The starting design is a 126-residue nanobody modelled against an SCP2 domain-containing protein from Bacillota. All structures and binding effects described here are computed predictions rather than laboratory measurements.

Target sequence: MTKESIPSAENFFQEYWKDAKTKEDGLAEELCGTLQFDFRPSEDGVFVIRVENGKLLPLERTAVPNPTMSIRVGFPDFYKVKIGEEKFWKLLLFRKVKISGDKSFTKNFAAAGIN

Starting design, numbered sequentially rather than by an antibody scheme: EVQLQASGGGLVQAGGSLRLSCAASGRISDDSIMAWFRQAPGKEREFVTAITLEDGVTSYTDSVKGRFTISRDNAKNTVYLEMNSLKPEDTAVYYCATEDESKFNFFDFNLQWAYWGQGTQVTVSS

The two are predicted to dock like this:
């Protein structure tokens, strides 16, 4: 793994979802909602993690009209944050990421150890 | 470990000005971010402003934009908050904070604000 080797968003999210699935037992049992990662207008597109009754459903690629929580950012910047090469708060300060929706929904993910 | 000391609060009339200081001691990295938060009685603590120590990039919550200015003095490991045109709704305890990146979680990214100063009271009378 090198600094210049960025995986495709598809490959990244397949592995990300698998890891998150292993931690789903930490989610609240009644948790329902949609978490949307929006990388448009780039070809990376959209990834949606749907939760029903505290369980992660298979990864979706179709944008949801009113997601419970939405994160809009460039995939390269998002990936750099995930590997520790960029600070998330710096992206917020530079207005390179937009977050909208119900933050309490995603705090459930944090409490379950999903990062 | 980082220790933060906030000072400069007080009682001022509406339209007045105050300057807050936050001095950091201990280990603080060149690329750290320092921030001011505030908490009014009965309210949750809210973000006010932040500055990157390395680059001097700033951000402000909308309600203070144009009235508050954050600045830094890296030689003293200190940030300042110049508050002008103060309003009664600015009344709060003001806290400075800095990050510990080891506490970062993407879905609760405020967890990385691990070091907090004791607050300094700002009271704006009408």
């Amino acid at each position: 793994m090198t600094k210049e080797s960025i995986p495709s968003a598809e490959n990244f999210f397949q592995e990300y979802w698998k890891d998150a699935k292993t931690k789903e037992d930490g989610l609240a049992e009644e948790l329902c909602g949609t978490l949307q990662f929006d990388f448009r207008p780039s070809e990376d597109g959209v990834f949606v993690i749907r939760v029903e009754n505290g369980k992660l459903l298979p990864l979706e690629r179709t944008a949801v009209p009113n997601p419970t929580m939405s994160i809009r950012v460039g995939f390269p910047d998002f990936y750099k944050v995930k590997i520790g090469e960029e600070k998330f708060w710096k992206l917020l300060l530079f207005r390179k990421v937009k977050i909208s929706g119900d933050k309490s929904f995603t705090k459930n993910f944090a409490a379950a150890g999903i990062n | 470990e980082v220790q933060l000391q906030a000072s400069g609060g007080g009682l001022v009339q509406a339209g007045g000005s105050l300057r807050l200081s936050c001095a950091a001691s201990g280990r603080i990295s060149d690329d750290s971010i320092m921030a001011w938060f505030r908490q009014a009685p009965g309210k949750e603590r809210e973000f006010v402003t932040a500055i990157t120590l390395e680059d001097g990039v700033t951000s402000y919550t909308d309600s203070v934009k144009g009235r508050f200015t954050i600045s830094r003095d890296n030689a003293k490991n200190t940030v300042y908050l110049e508050m002008n045109s103060l309003k009664p709704e600015d009344t709060a305890v003001y806290y400075c904070a800095t990050e510990d990146e080891s506490k970062f979680n993407f879905f609760d990214f405020n967890l990385q604000w691990a070091y907090w100063g004791q607050g300094t009271q700002v009271t704006v009378s009408s």

The binder's CDR3 sets Phe104, Phe106, Phe107 and Phe109 against a largely hydrophobic surface that includes target Phe37, Ile71 and Phe88. CDR1, CDR2 and nearby framework cover target Trp89, Leu93 and Phe94, while acidic binder residues pair with target Lys87 and Lys90.

The first variant combines V57L, F107S, Q112M and W113M. Binder Val57 touches target Phe94, binder Gln112 and Trp113 meet target Trp89, and binder Phe107 lies among target Tyr16, Leu35, Phe37 and Ile114. The combination is predicted to be highly detrimental to binding. No reliable pose emerges. Trading a well-surrounded ring for a small polar serine is a plausible cause, though it is not isolated.

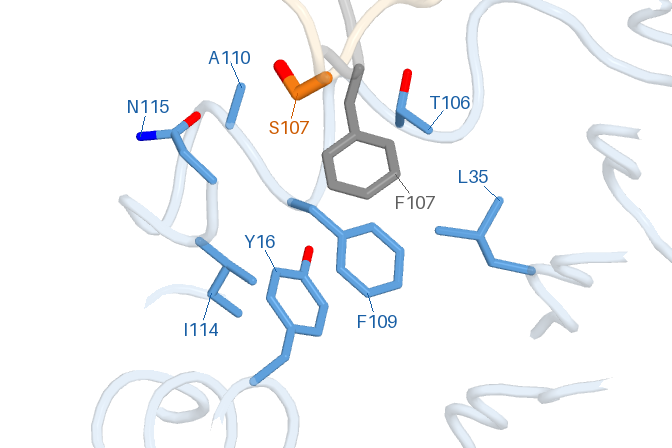
F107S, with the old side chain in gray, the new one in orange, and target residues including Tyr16, Leu35 and Ile114 in blue. Only one of the repeated predictions is pictured each time, with dashes for its possible hydrogen bonds; the discussion ignores those that don't recur across predictions.

Next come D31T, F106D, N110Y and Q112P. Binder Asp31 pairs with target Lys87, and binder Phe106 contacts target Ile71, Phe78, Lys82 and Phe88. Target Trp89 is touched by binder Gln112 and grazed by binder Asn110. Benchmarked against the starting design, this variant ranks far lower for predicted binding. It cannot be placed with confidence, perhaps because a carboxylate faces hydrophobic residues or proline distorts the loop.

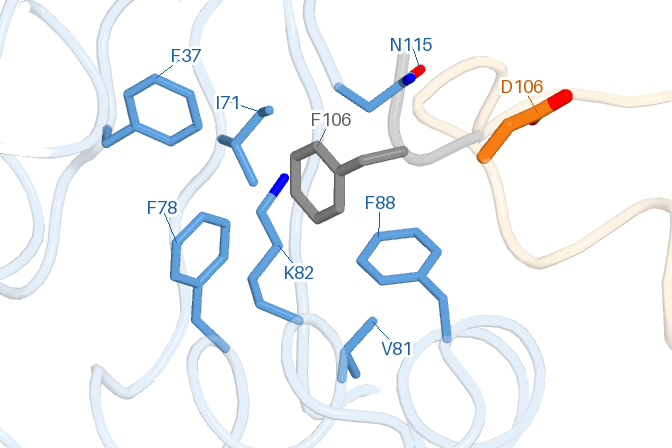
F106D among target residues including Ile71, Phe78, Lys82 and Phe88.

V57R alone replaces the CDR2 valine resting on target Phe94. The mutant is expected to bind more avidly than the starting design. The arginine keeps that contact and binder Thr52 joins it, while binder Asp55 loses its salt bridge to target Lys90. Arginine's long aliphatic stem probably suits the aromatic ring. This becomes the working design.

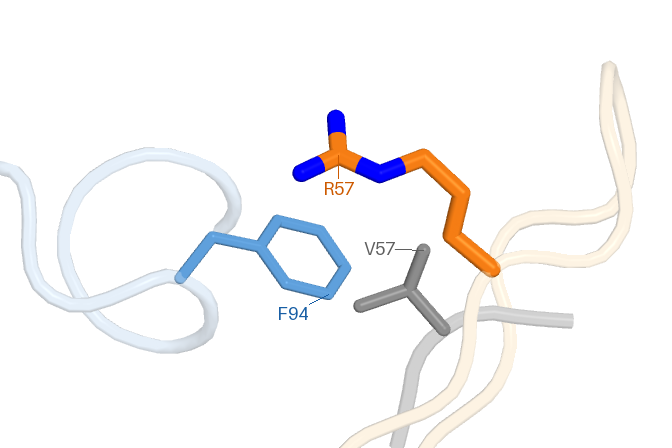
V57R beside target Phe94.

I33A, E101D, F104R and F107W arrive together. Binder Ile33 touches target Lys87, Trp89 and Leu93, and binder Glu101 pairs with that lysine. Binder Phe104 meets target Val81 and Phe88, and binder Phe107 occupies the site around target Phe37. The variant should, by prediction, bind more tightly than the working design. The pose shifts: binder Ala33 and Arg104 rest on target Trp89, binder Asp101 has no lasting contact, and binder Arg57 gains a salt bridge to target Glu86. Binder Trp107 meets target Phe37, Ile71 and Phe88 and hydrogen-bonds to target Asn115 and the Ile114 backbone. An indole offers both bulk and a hydrogen-bond donor, which may help, but credit cannot be divided. All four replacements carry forward.

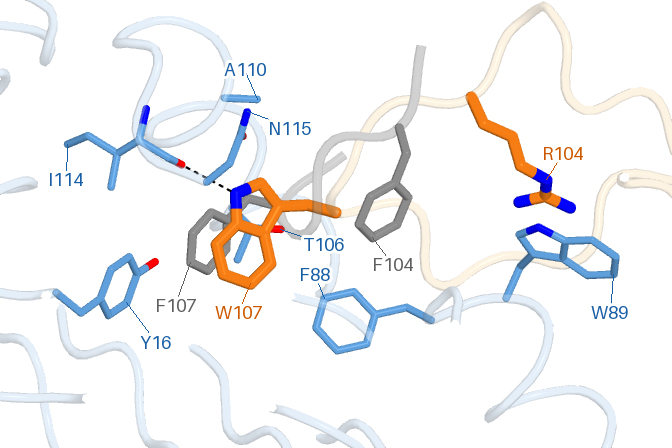
F107W and F104R with target residues including Phe88, Trp89, Ile114 and Asn115.

D31L and L111D replace an aspartate now paired with target Lys87 and Lys90, and a leucine lying on target Trp89, Leu92 and Leu93. For binding, the pair is computed to be detrimental. Neither new residue keeps a steady contact, suggesting that each has the wrong chemistry: leucine cannot pair with lysines, and aspartate suits a hydrophobic patch poorly.

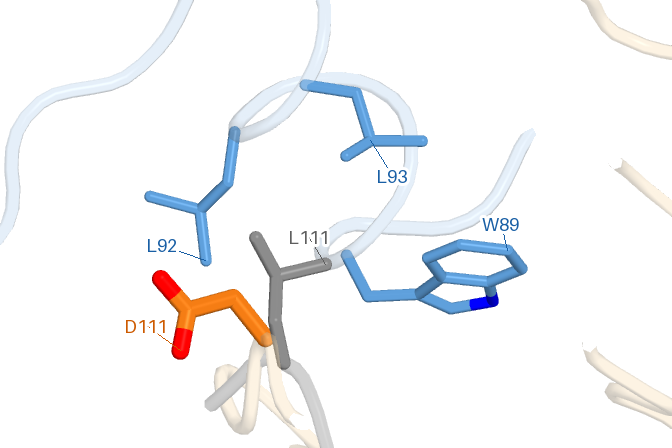
L111D near target Trp89, Leu92 and Leu93.

Another variant carries A50P, T52I, W107Y and L111F. The old alanine touches target Leu93 and the threonine target Phe94, while the tryptophan and leucine sit as just described. Against the working design, it ranks lower for modelled binding. Binder Ile52 reaches further, to target Trp89 and Lys90, but binder Tyr107 lacks the indole's hydrogen bonds and much of its packing, and binder Phe111 keeps only target Trp89. Binder Ser59 also releases target Leu93. These losses probably outweigh the gains.

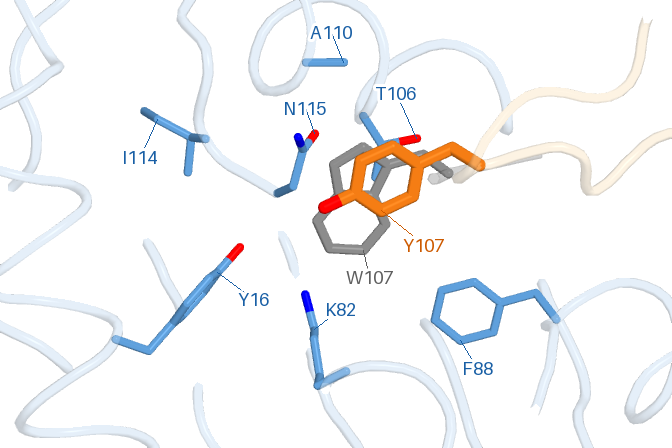
W107Y with target residues including Phe88, Thr106, Ile114 and Asn115.

A50G, R57E, T58V and F106R follow. The three CDR2 residues lie along target Leu93 and Phe94, the threonine only marginally, with the arginine also bridging to target Glu86. Binder Phe106 now contacts target Val81, Lys82, Phe88 and Asn115. This mutant is expected to bind far less avidly than the working design. No dependable pose results. Repulsion from target Glu86, or a charge in the phenylalanine's site, could be responsible.

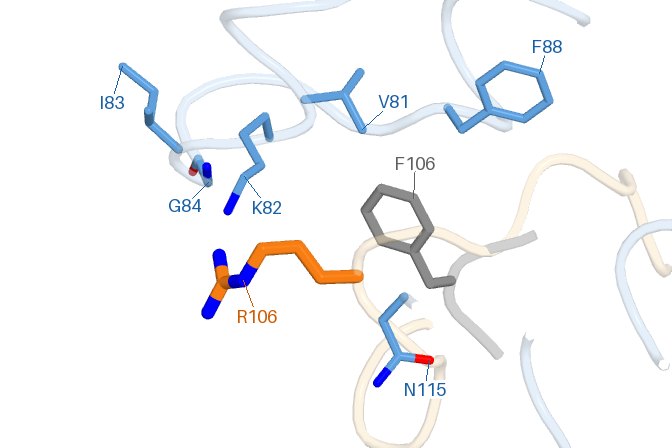
F106R with target residues including Val81, Lys82, Phe88 and Asn115.

F109Y adds a hydroxyl to the binder ring that sits among target Met69, Ile71, Phe88 and Ile99. The variant is predicted to bind much less tightly than the working design. Tyrosine touches the same residues, so the contacts alone do not explain this. One inference is that the hydroxyl gives up water without finding a partner in these nonpolar surroundings.

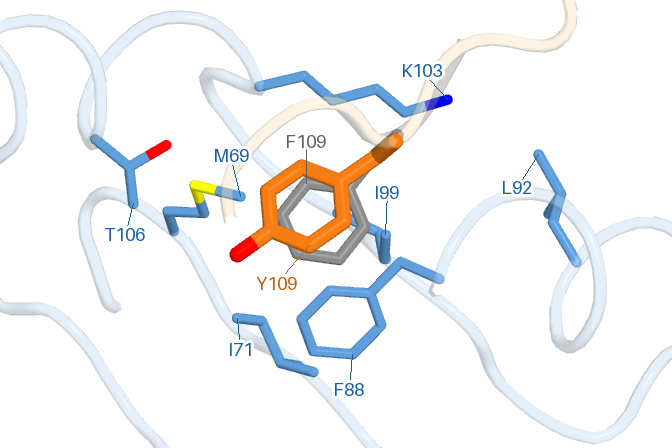
F109Y among target residues including Met69, Ile71, Phe88 and Ile99.

A33Q and T52W enlarge small residues that touch target Trp89 and Phe94, respectively. The computed effect on binding is strongly detrimental. The complex has no trustworthy arrangement, possibly because one or both side chains are too large for the space.

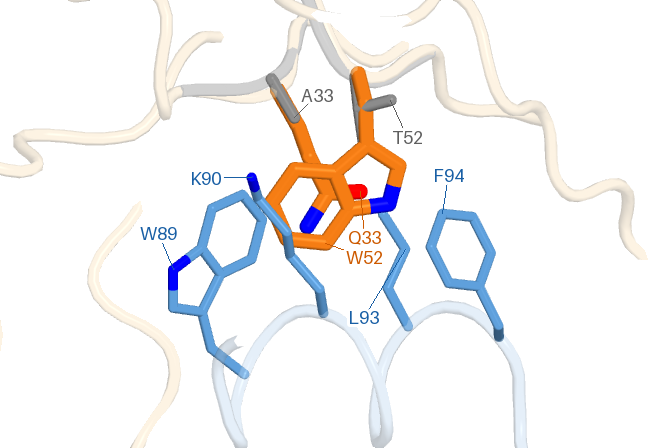
T52W and A33Q, laid onto the earlier design's pose, with target Trp89, Lys90, Leu93 and Phe94.

Q112E alters a CDR3 glutamine that no longer holds any target contact. Benchmarked against the working design, it ranks about equally for predicted binding. The glutamate also stays clear, which probably explains the tolerance, and binder Ser59 picks up target Phe94. The replacement is not kept.

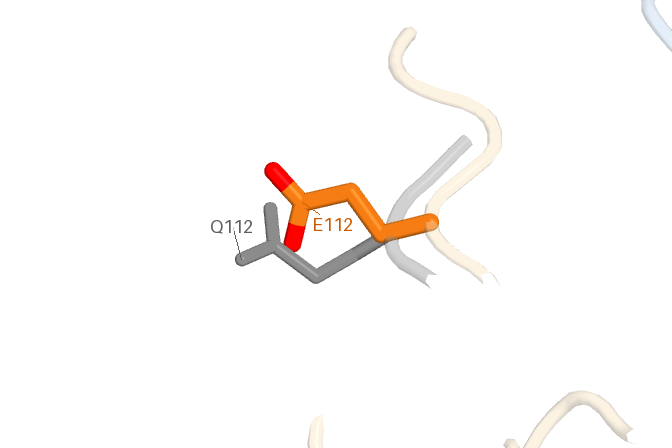
Q112E, with no target residue close enough to draw.

R104L replaces the arginine lying against target Trp89. The mutant is expected to bind far less avidly than the working design. Leucine makes no lasting contact, binder Trp107 loses its hydrogen bond to target Asn115, and binder Glu54 loses its salt bridge to target Lys90. The arginine may supply a cation–π interaction that also steadies CDR3.

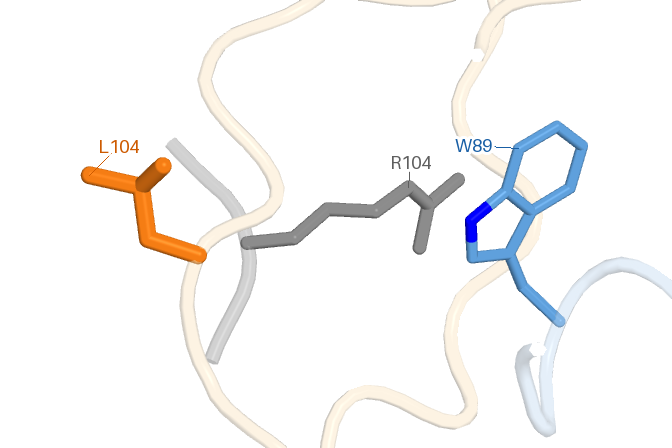
R104L beside target Trp89.

E54Y, R57L, R104Y and F106L change, in order, the binder's partners for target Lys90, for Glu86 and Phe94, for Trp89, and for the Val81 and Phe88 site. The variant should bind much less tightly than the working design, according to the prediction. Both CDR2 salt bridges vanish, binder Tyr104 meets target Lys87 and Phe88 instead of Trp89, and binder Leu106 touches only target Phe78 and Phe88. Given R104L, losing that arginine may be sufficient explanation.

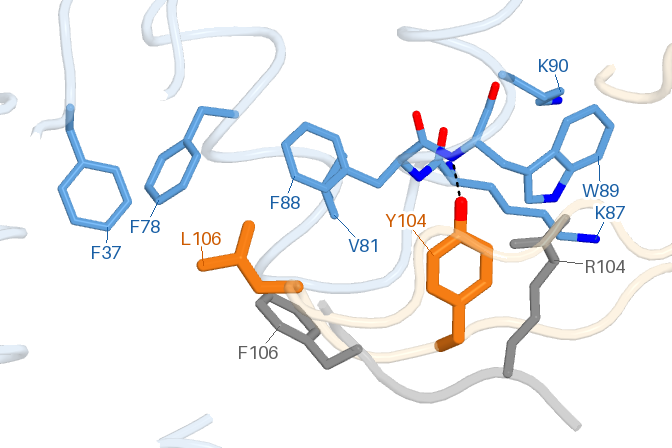
F106L and R104Y with target residues including Phe78, Lys87, Phe88 and Trp89.

T52M, S59F, R104M and L111G are tried together. The old threonine touches target Phe94, the serine hydrogen-bonds to the target Leu93 backbone, and the arginine and leucine both meet target Trp89. For binding, the set is predicted to be severely detrimental. In a shifted pose, binder Phe59 spreads over target Trp89, Lys90, Leu93 and Phe94, but binder Met104 only brushes target Asn115 and binder Gly111 is disengaged. New CDR2 packing apparently cannot offset the lost CDR3 contacts and CDR2 salt bridges.

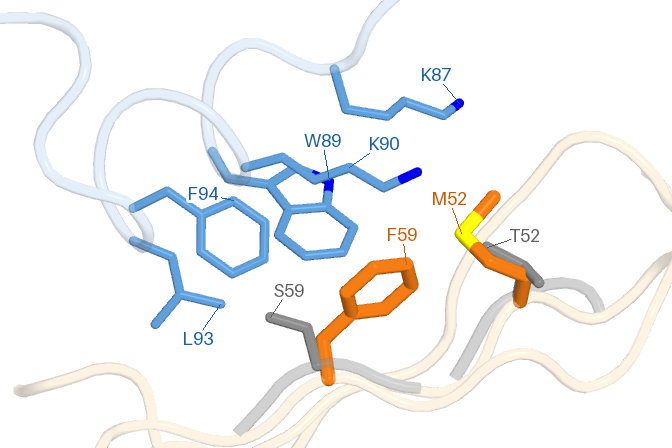
S59F and T52M, with the old binder laid onto the new pose, near target Lys87, Trp89, Lys90, Leu93 and Phe94.

A114N changes a CDR3 alanine with no regular target partner. The variant ranks about level with the working design for computed binding and is not adopted. Asparagine finds no partner either. Binder Glu54 loses its bridge to target Lys90, suggesting that this pairing is dispensable.

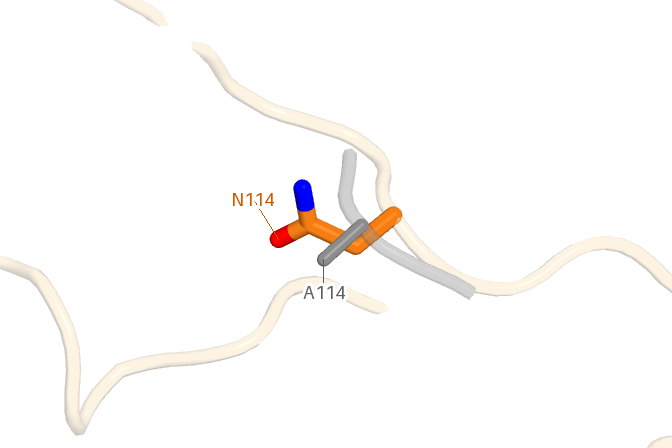
A114N, with no target residue within drawing range.

D31I, T58V, F106W and F109R replace the aspartate paired with target Lys87 and Lys90, a threonine grazing target Phe94, and two rings touching target Phe88. The mutant is expected to bind far less avidly than the working design. Its pose is unresolved. Since even a hydroxyl is costly at binder position 109, a charge there is a likely, though unisolated, cause.

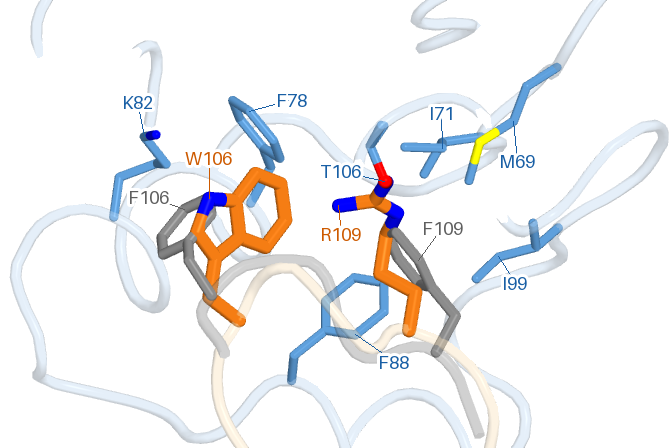
F109R and F106W with target residues including Met69, Ile71, Phe88 and Ile99.

S59R replaces the serine that touches target Leu93 and bonds to its backbone. The variant is modelled to bind about as well as the working design. Arginine keeps the hydrogen bond and reaches target Phe94 and Arg95, while binder Asp101 engages target Lys87 and Trp89. Repulsion between the two arginines may cancel these gains. Serine stays.

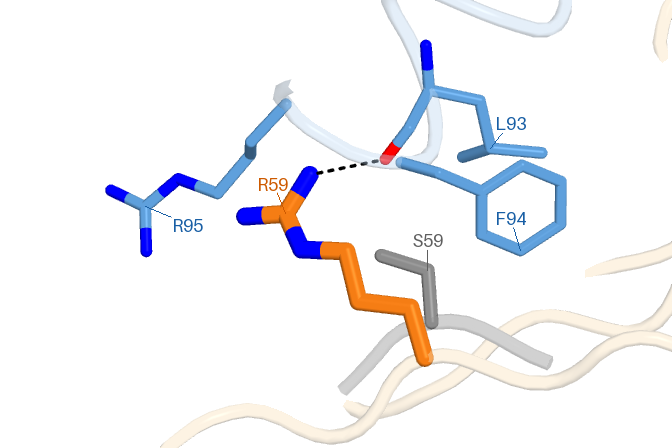
S59R with target Leu93, Phe94 and Arg95.

D30R and N105D alter CDR1 and CDR3 residues that have no steady contact with the target. Together they are predicted to be beneficial for binding. Neither new side chain engages the target; binder Ser59 gains target Phe94, and binder Glu54 loses its salt bridge. The contacts do not explain the improvement, though longer-range electrostatics might. Both replacements are kept.

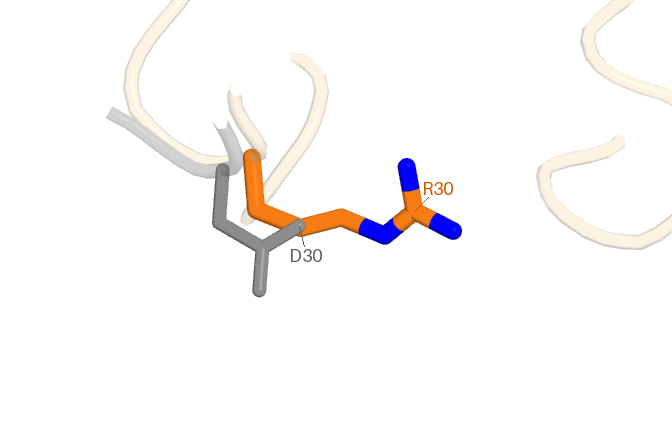
D30R, with no target residue near enough to show.

The best design overall carries D30R, I33A, V57R, E101D, F104R, N105D and F107W. Its modelled interface is confident, and its predicted binding is far better than that of the start.

Final sequence: EVQLQASGGGLVQAGGSLRLSCAASGRISRDSAMAWFRQAPGKEREFVTAITLEDGRTSYTDSVKGRFTISRDNAKNTVYLEMNSLKPEDTAVYYCATEDDSKRDFWDFNLQWAYWGQGTQVTVSS

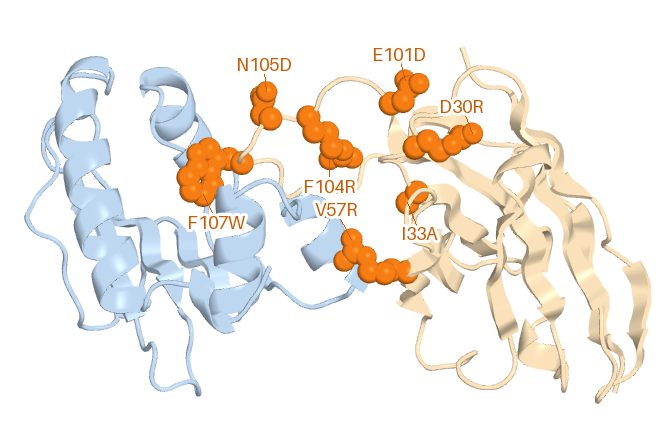
The final complex, with the target in pale blue, the binder in pale orange and side chains that differ from the start as orange spheres.

The predictions favor a binder whose CDR3 sets Phe106, Trp107 and Phe109 around target Phe88, with the indole bonding to target Ile114 and Asn115. They also favor binder Arg104 and Leu111 against target Trp89, small residues at binder positions 33 and 52, and binder Arg57 by target Phe94 and Glu86. At the rim, binder Asp31 and Asp62 complement target Lys90 and Arg95. Single replacements support binder Arg57, Arg104 and Phe109; the other preferences rest on grouped changes or contacts alone. Binder positions 59, 112 and 114 each tolerate a polar replacement. The changes to avoid are polar or charged groups in place of the CDR3 rings, loss of binder Arg104, and extra bulk at binder positions 33 and 52.